# Designing a nanobody against a HicB-like antitoxin protein

The target is a HicB-like antitoxin of toxin-antitoxin system domain-containing protein from Planctomycetota.

Target sequence: MQTFTVTIAKGEKFYIAQCKEHSNCFTQGKTIEEAIHNIKEVIELILEIKKPKIKVVLKEALVNAL

Starting nanobody, numbered sequentially along the chain: QLQLQESGPGLVKPSETLSLTCTVSGGSIRSDYYFWSWIRQPPGKGLEWIGHISYIGLTNYNPSLENRVTISVDTSKNQFSLKLSSVTAADTAVYYCARDRIAPGGGGSIDYRGQGTLVTVSS

Modelled complex:
Amino acid sequence: MQTFTVTIAKGEKFYIAQCKEHSNCFTQGKTIEEAIHNIKEVIELILEIKKPKIKVVLKEALVNAL
Amino acid sequence: QLQLQESGPGLVKPSETLSLTCTVSGGSIRSDYYFWSWIRQPPGKGLEWIGHISYIGLTNYNPSLENRVTISVDTSKNQFSLKLSSVTAADTAVYYCARDRIAPGGGGSIDYRGQGTLVTVSS
Repeated sequence: MQTFTVTIAKGEKFYIAQCKEHSNCFTQGKTIEEAIHNIKEVIELILEIKKPKIKVVLKEALVNAL
Repeated sequence: QLQLQESGPGLVKPSETLSLTCTVSGGSIRSDYYFWSWIRQPPGKGLEWIGHISYIGLTNYNPSLENRVTISVDTSKNQFSLKLSSVTAADTAVYYCARDRIAPGGGGSIDYRGQGTLVTVSS
């Protein structure tokens, strides 16, 4: 079973989550936990995979450097 | 009224880097609700997604292009940009920048797109 790489980064209001391997799998959540829940549901729906395994990578927002 | 406008050279030599900028006006690029995308349409072919970026710098790229693509954002100028390296004639296309809405339940949809700019790769 493939493990999907999910990048999560904090915006001003929401955490933005996207799957690196599948560009159409992205979402947002108010918390990291919500964003993880939501991206798993997106992967299940779009890729038709039950109980996907994910690896979460937290990234510092580049906006803080501006 | 949100508008997106592509700018950059219309002619690029083979092996060089294609460089385009999208200027966003009538709205802010700083939004948790959108990705900012580049798409292209080669002559006589369908639309091809190149990649996207959020205002916080989170990127994703079309796997067929990812080794040649860099998308960046400059929030102070309300702009995002595309660099595509090592171009060939196959990269000749109309290039569009676009706004892609991030849905809470997943996926997205383009709600605004620029007019497009033709980039020709020729000797």

All structures and binding changes described here are computed predictions rather than measurements.

## Round 1

Does the nanobody lose affinity with T59→S in CDR2 and G107→P in CDR3?

Result: Yes, predicted affinity is lost. The substitutions remove a methyl group and stiffen a flexible backbone position. Neither design docks reliably, so contacts cannot explain the loss. The starting nanobody remains the parent sequence, the best design so far and the basis for the next round.

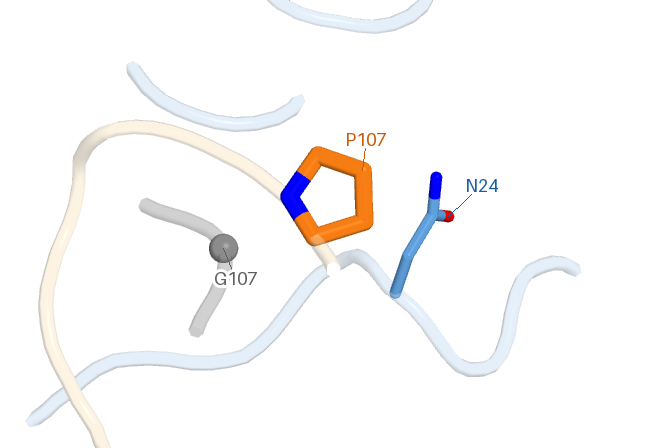
G107→P near target N24, with the old binder overlaid on the new pose, the old side chain gray, the new one orange and target residues blue. The close-ups each come from a single predicted structure, whose polar contacts are dashed; only those that persist from model to model count as bonds in the text.

## Round 2

With D32→L in CDR1 and I56→F in CDR2, in which direction does binding move, if at all?

Result: Downward: modelled binding deteriorates. Leucine removes a negative charge and phenylalanine adds an aromatic ring, but the nanobody's placement stays uncertain. The pair is dropped.

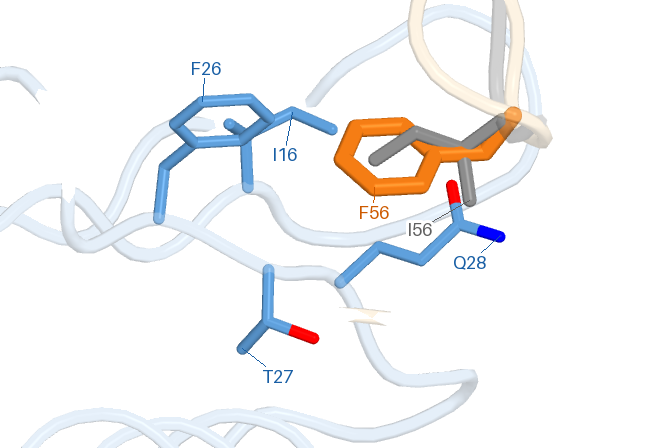
I56→F with target I16, F26, T27 and Q28, the old binder superimposed on the new pose.

## Round 3

Do F35→R in CDR1 and L58→R in CDR2 damage binding?

Result: They do; predicted binding suffers. Two hydrophobic side chains become long and positively charged, with no dependable structure to show which change matters. The parent sequence stands.

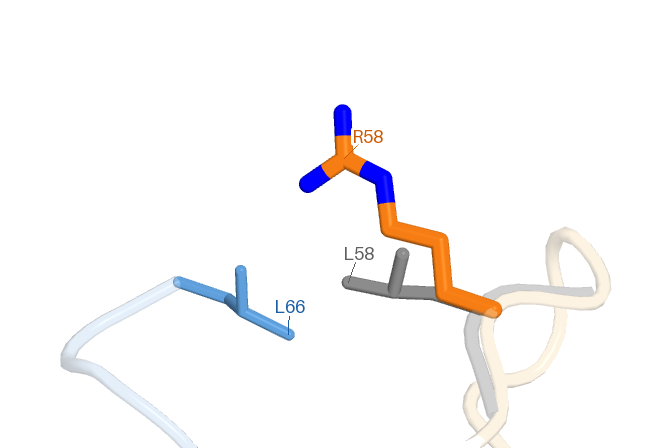
L58→R near target L66, the old binder overlaid on the new pose.

## Round 4

Does a variant with D32→S in CDR1, I56→N in CDR2 and P104→A in CDR3 lose affinity?

Result: Yes, computed affinity falls. The variant gives up a charge, a hydrophobic side chain and a rigid ring together, and its binding mode is unresolved. None of these substitutions is kept.

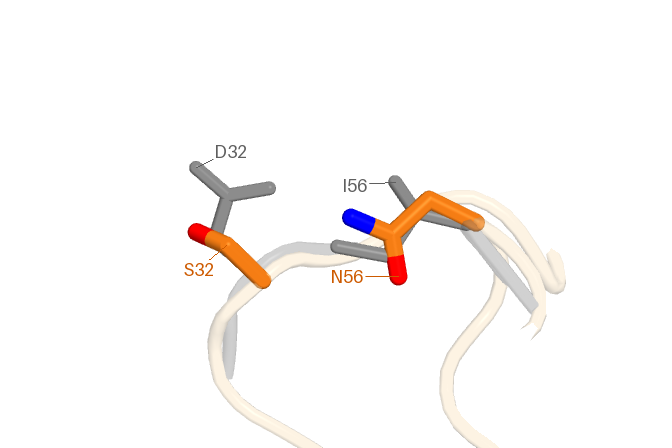
D32→S and I56→N, the old binder overlaid on the new pose, with no target residue close enough to draw.

## Round 5

Which way, if any, do T59→Q and N60→R in CDR2 shift binding?

Result: Downward: binding is predicted to weaken. Both side chains lengthen and one gains a positive charge, but there are no trustworthy contacts to interpret. The parent sequence is unchanged.

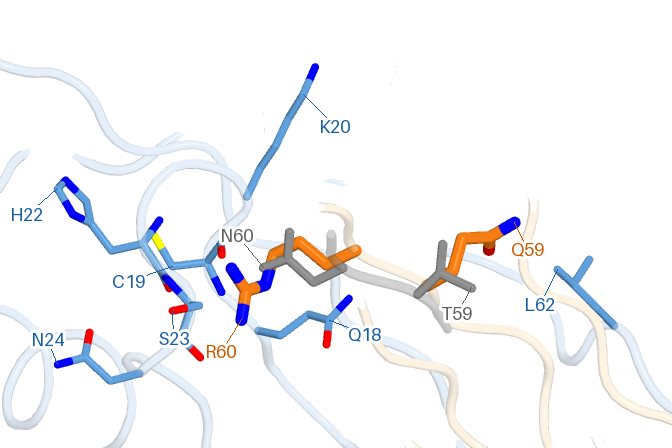
T59→Q and N60→R with target Q18, C19, K20, H22, S23, N24 and L62.

## Round 6

Does S54→E in CDR2 harm binding?

Result: It does; modelled binding suffers. A small hydroxyl side chain gives way to a longer acidic one. The docking is too uncertain to suggest a cause, and serine stays.

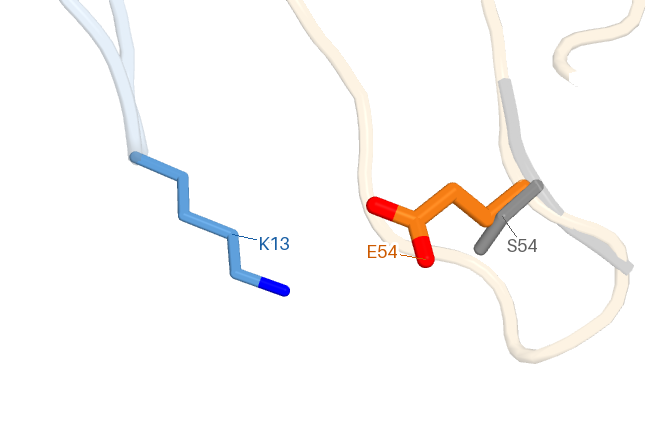
S54→E near target K13, the old binder superimposed on the new pose.

## Round 7

Does L58→K in CDR2 cost the nanobody affinity?

Result: Yes, expected affinity drops, and leucine stays. As in round 3, a positive charge replaces a hydrophobic side chain here. The position may prefer nonpolar chemistry, though no settled structure confirms it.

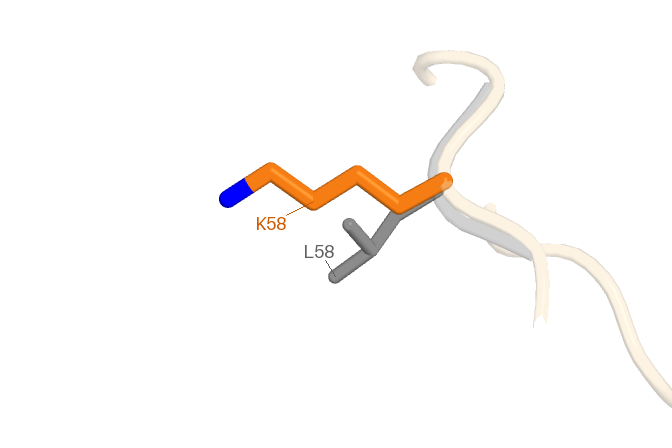
L58→K, the old binder overlaid on the new pose, with no target residue near enough to show.

## Round 8

For I56→W in CDR2, what is the direction of any change in binding?

Result: Downward: computed binding deteriorates. Replacing branched isoleucine with the bulkiest aromatic side chain leaves the complex poorly defined, and the substitution is discarded.

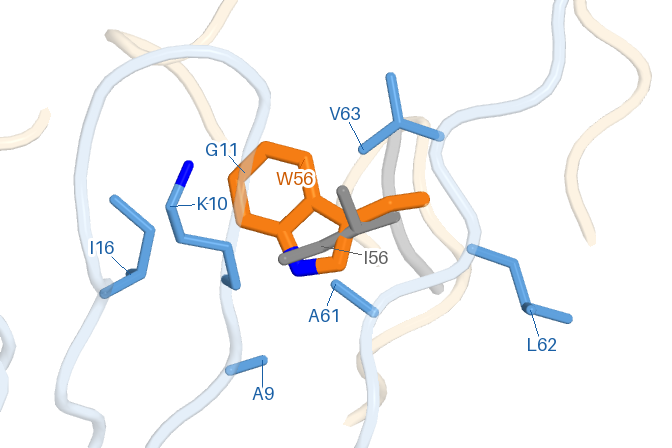
I56→W with target A9, K10, G11, I16, A61, L62 and V63.

## Round 9

Does I56→F in CDR2, on its own, damage binding?

Result: It doesn't; predicted binding improves greatly, and this variant becomes the parent sequence. The nanobody now docks convincingly, with F56 lying against target strand residues A9, K10 and I16 and loop residue G11.

A flat, nonpolar ring plausibly covers this patch better than isoleucine, while tryptophan may be too large or differently shaped. The round 2 variant differs from this one only by D32→L, so that substitution appears to cancel the benefit.

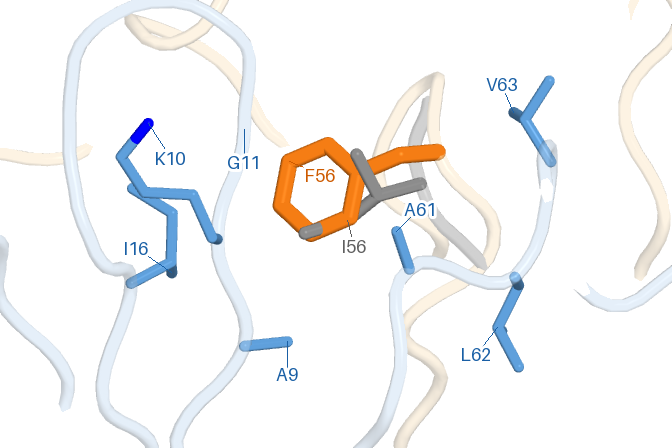
I56→F with target A9, K10, G11, I16, A61, L62 and V63.

## Round 10

Does the variant with A103→P and G107→P, both in CDR3, lose affinity?

Result: No, it gains predicted affinity, and both prolines join the parent sequence. Position 103 keeps its backbone hydrogen bond to target T27. Position 107 trades a backbone hydrogen bond with target F26 for packing against target N24 and helix residues L45 and I46. Binder G108 also gains a backbone hydrogen bond with N24.

Hydrophobic contact and a stiffer loop may both help, but neither proline is tested alone. G107→P also features in the round 1 loss, so its value may depend on the surrounding sequence.

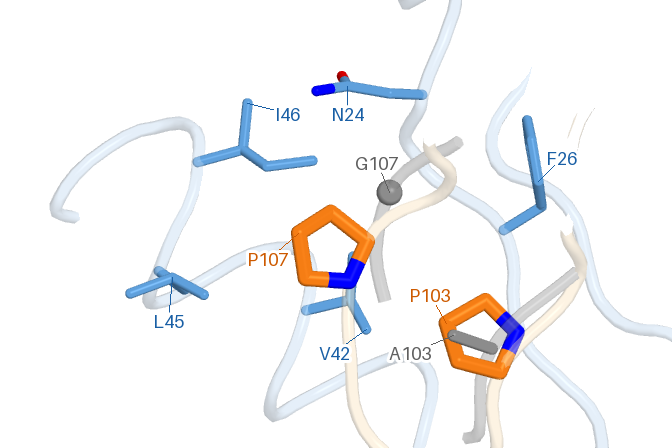
A103→P and G107→P with target N24, F26, V42, L45 and I46.

## Round 11

In which direction, if any, do D100→V and I102→Y in CDR3 move binding?

Result: Sharply downward: modelled binding deteriorates, and the pair is rejected. In the parent sequence, D100 rests on target F26, while I102 packs against strand residues I16, F26, T27 and Q28. The variant no longer docks reliably. Tyrosine may crowd the space that isoleucine fills, although valine could also be responsible.

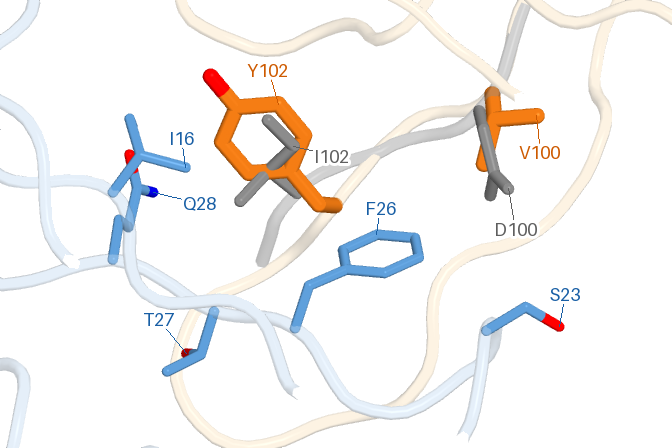
D100→V and I102→Y with target I16, S23, F26, T27 and Q28.

## Round 12

Do L58→S and T59→Q in CDR2 impair binding?

Result: They do; predicted binding suffers badly, and the parent sequence stands. L58 spans target T7, A9, I16, Q18 and L62, whereas serine only grazes A9. The backbone hydrogen bond from T59 to target Q18 disappears, and glutamine finds no lasting partner. In CDR3, P104 loses contact with target Q28, as do P107 and G108 with N24.

Lost hydrophobic packing would fit the arginine and lysine results at position 58, but Q59 may share the blame.

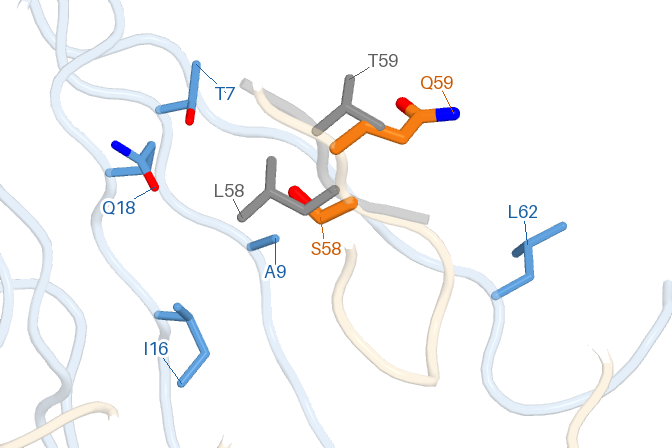
L58→S and T59→Q with target T7, A9, I16, Q18 and L62.

## Round 13

Does the nanobody lose affinity with D32→I in CDR1?

Result: Yes, computed affinity falls steeply, so aspartate stays. D32 sits against the target loop from G11 to F14 and hydrogen-bonds to the backbone of E12, K13 and F14. With isoleucine, the nanobody's placement becomes uncertain.

A carboxylate can accept hydrogen bonds from several backbone NH groups at once. Isoleucine and leucine side chains cannot, and serine offers much less, which plausibly links this result to rounds 2 and 4.

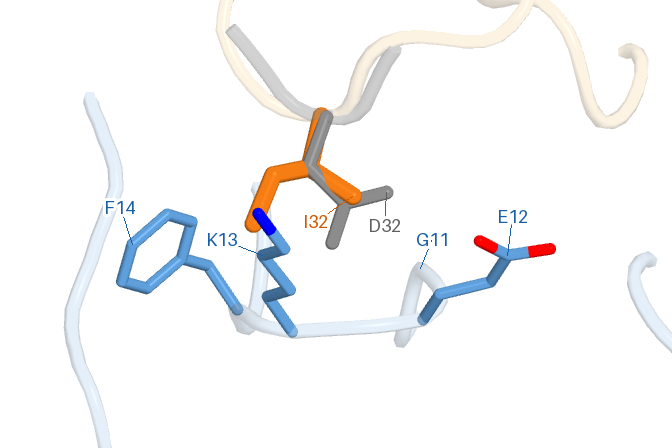
D32→I with target G11, E12, K13 and F14, the variant overlaid on the earlier design's pose.

## Round 14

With Y55→A in CDR2 plus D100→Y and I102→L in CDR3, which way does binding go, if it changes?

Result: Far downward: binding is predicted to deteriorate, and all three are discarded. In the parent sequence, Y55 lies against target E12 and hydrogen-bonds to its backbone, while D100 and I102 both meet target F26. The variant has no dependable binding mode. Removing the tyrosine or reshaping the packing around F26 could each account for this.

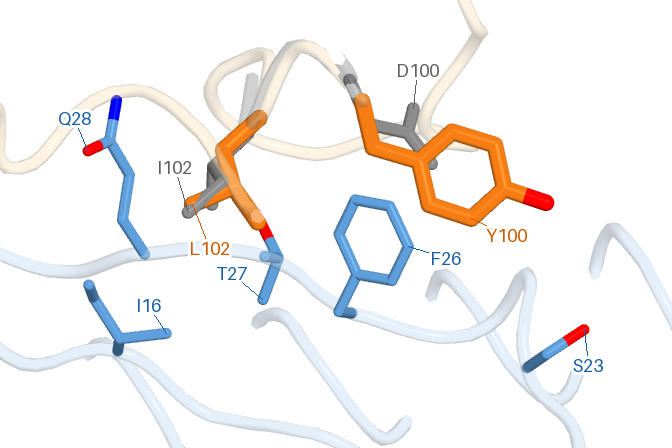
D100→Y and I102→L with target I16, S23, F26, T27 and Q28.

## Round 15

Do P104→A and G105→R in CDR3 damage binding?

Result: They don't; modelled binding improves, and both enter the parent sequence. P104 packs against target Q28, whereas A104 makes backbone hydrogen bonds to target T27 and N38. G105 only brushes T27, but R105 forms a salt bridge with E41 on the target helix.

Alanine restores the backbone NH that proline lacks, and arginine supplies reach and a complementary charge. Either or both may drive the gain.

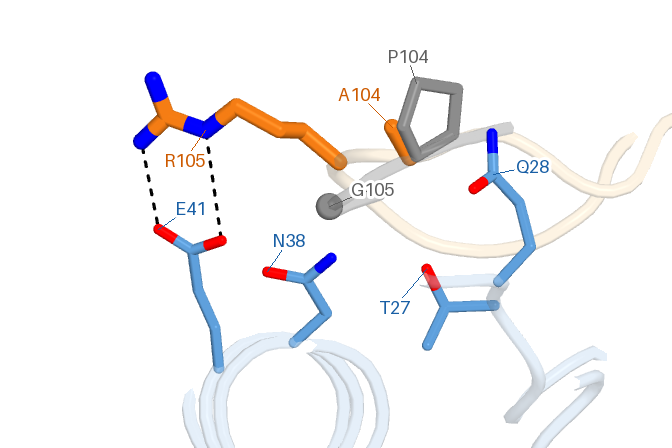
P104→A and G105→R with target T27, Q28, N38 and E41.

## Round 16

Does a variant with T59→S in CDR2 plus D100→L and G106→F in CDR3 lose affinity?

Result: No, it gains predicted affinity, and all three are kept. S59 preserves the backbone hydrogen bond to target Q18, and L100 still rests on target F26. G106 lightly touches target F26, V42 and L45, while F106 skims only V42 and L45. Elsewhere, binder R105 gains packing against N38, and P107 and G108 lose their contacts with N24.

The contacts do not clearly explain the gain. Leucine may suit the F26 ring better than aspartate, but it is never tested alone, and valine and tyrosine here appear in losing combinations.

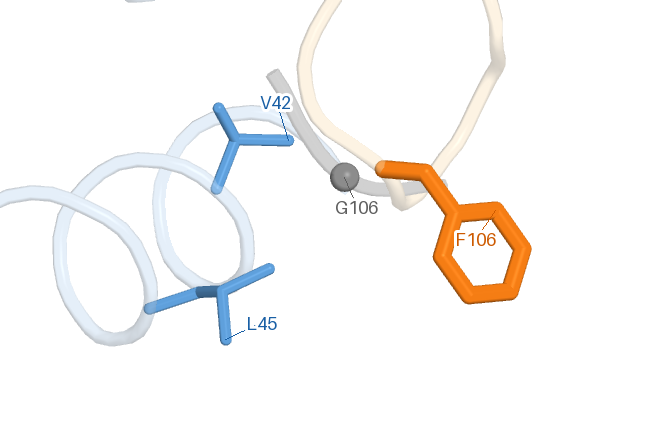
G106→F with target V42 and L45.

## The final design

The round 16 variant is the best overall, with a confidently modelled interface and far better predicted binding than the start. It carries I56→F, T59→S, D100→L, A103→P, P104→A, G105→R, G106→F and G107→P.

Final sequence: QLQLQESGPGLVKPSETLSLTCTVSGGSIRSDYYFWSWIRQPPGKGLEWIGHISYFGLSNYNPSLENRVTISVDTSKNQFSLKLSSVTAADTAVYYCARLRIPARFPGSIDYRGQGTLVTVSS

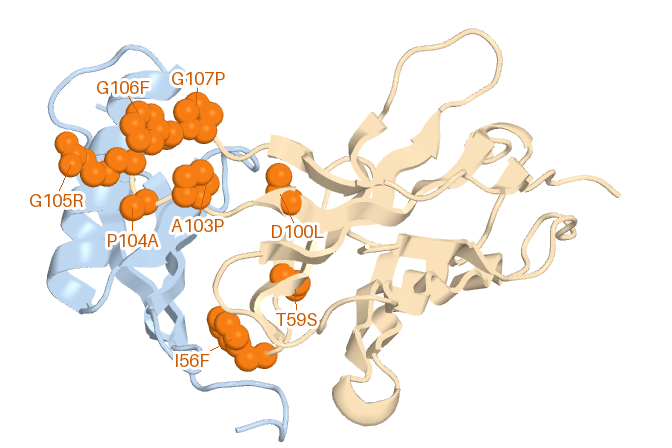
The whole final complex, with the target pale blue, the binder pale orange and side chains that differ from the start as orange spheres.

## What this target wants from a binder

The predictions favor hydrophobic coverage of the target's strands around A9, I16 and F26, supplied by binder F35, F56, L58, L100 and I102. Phenylalanine at 56 is the only substitution that improves predicted binding when tried alone, and in the final model its backbone also pairs with target L62 and V63.

Around that core, they favor matched polar groups. Binder D32 and Y55 hydrogen-bond to the backbone of the target loop around E12, while H52 and the S59 backbone engage target Q18. The backbone at 103 and 104 meets target T27, and binder R30 and R105 form salt bridges with target E12 and E41, respectively. P107 adds nonpolar contact with the target helix.

They disfavor hydrophobic replacements for D32, tryptophan at 56 and, at least in the starting nanobody, glutamate at 54 and lysine at 58. Shrinking Y55 or L58, replacing I102 and placing glutamine at 59 also look risky, though that evidence comes only from combined substitutions.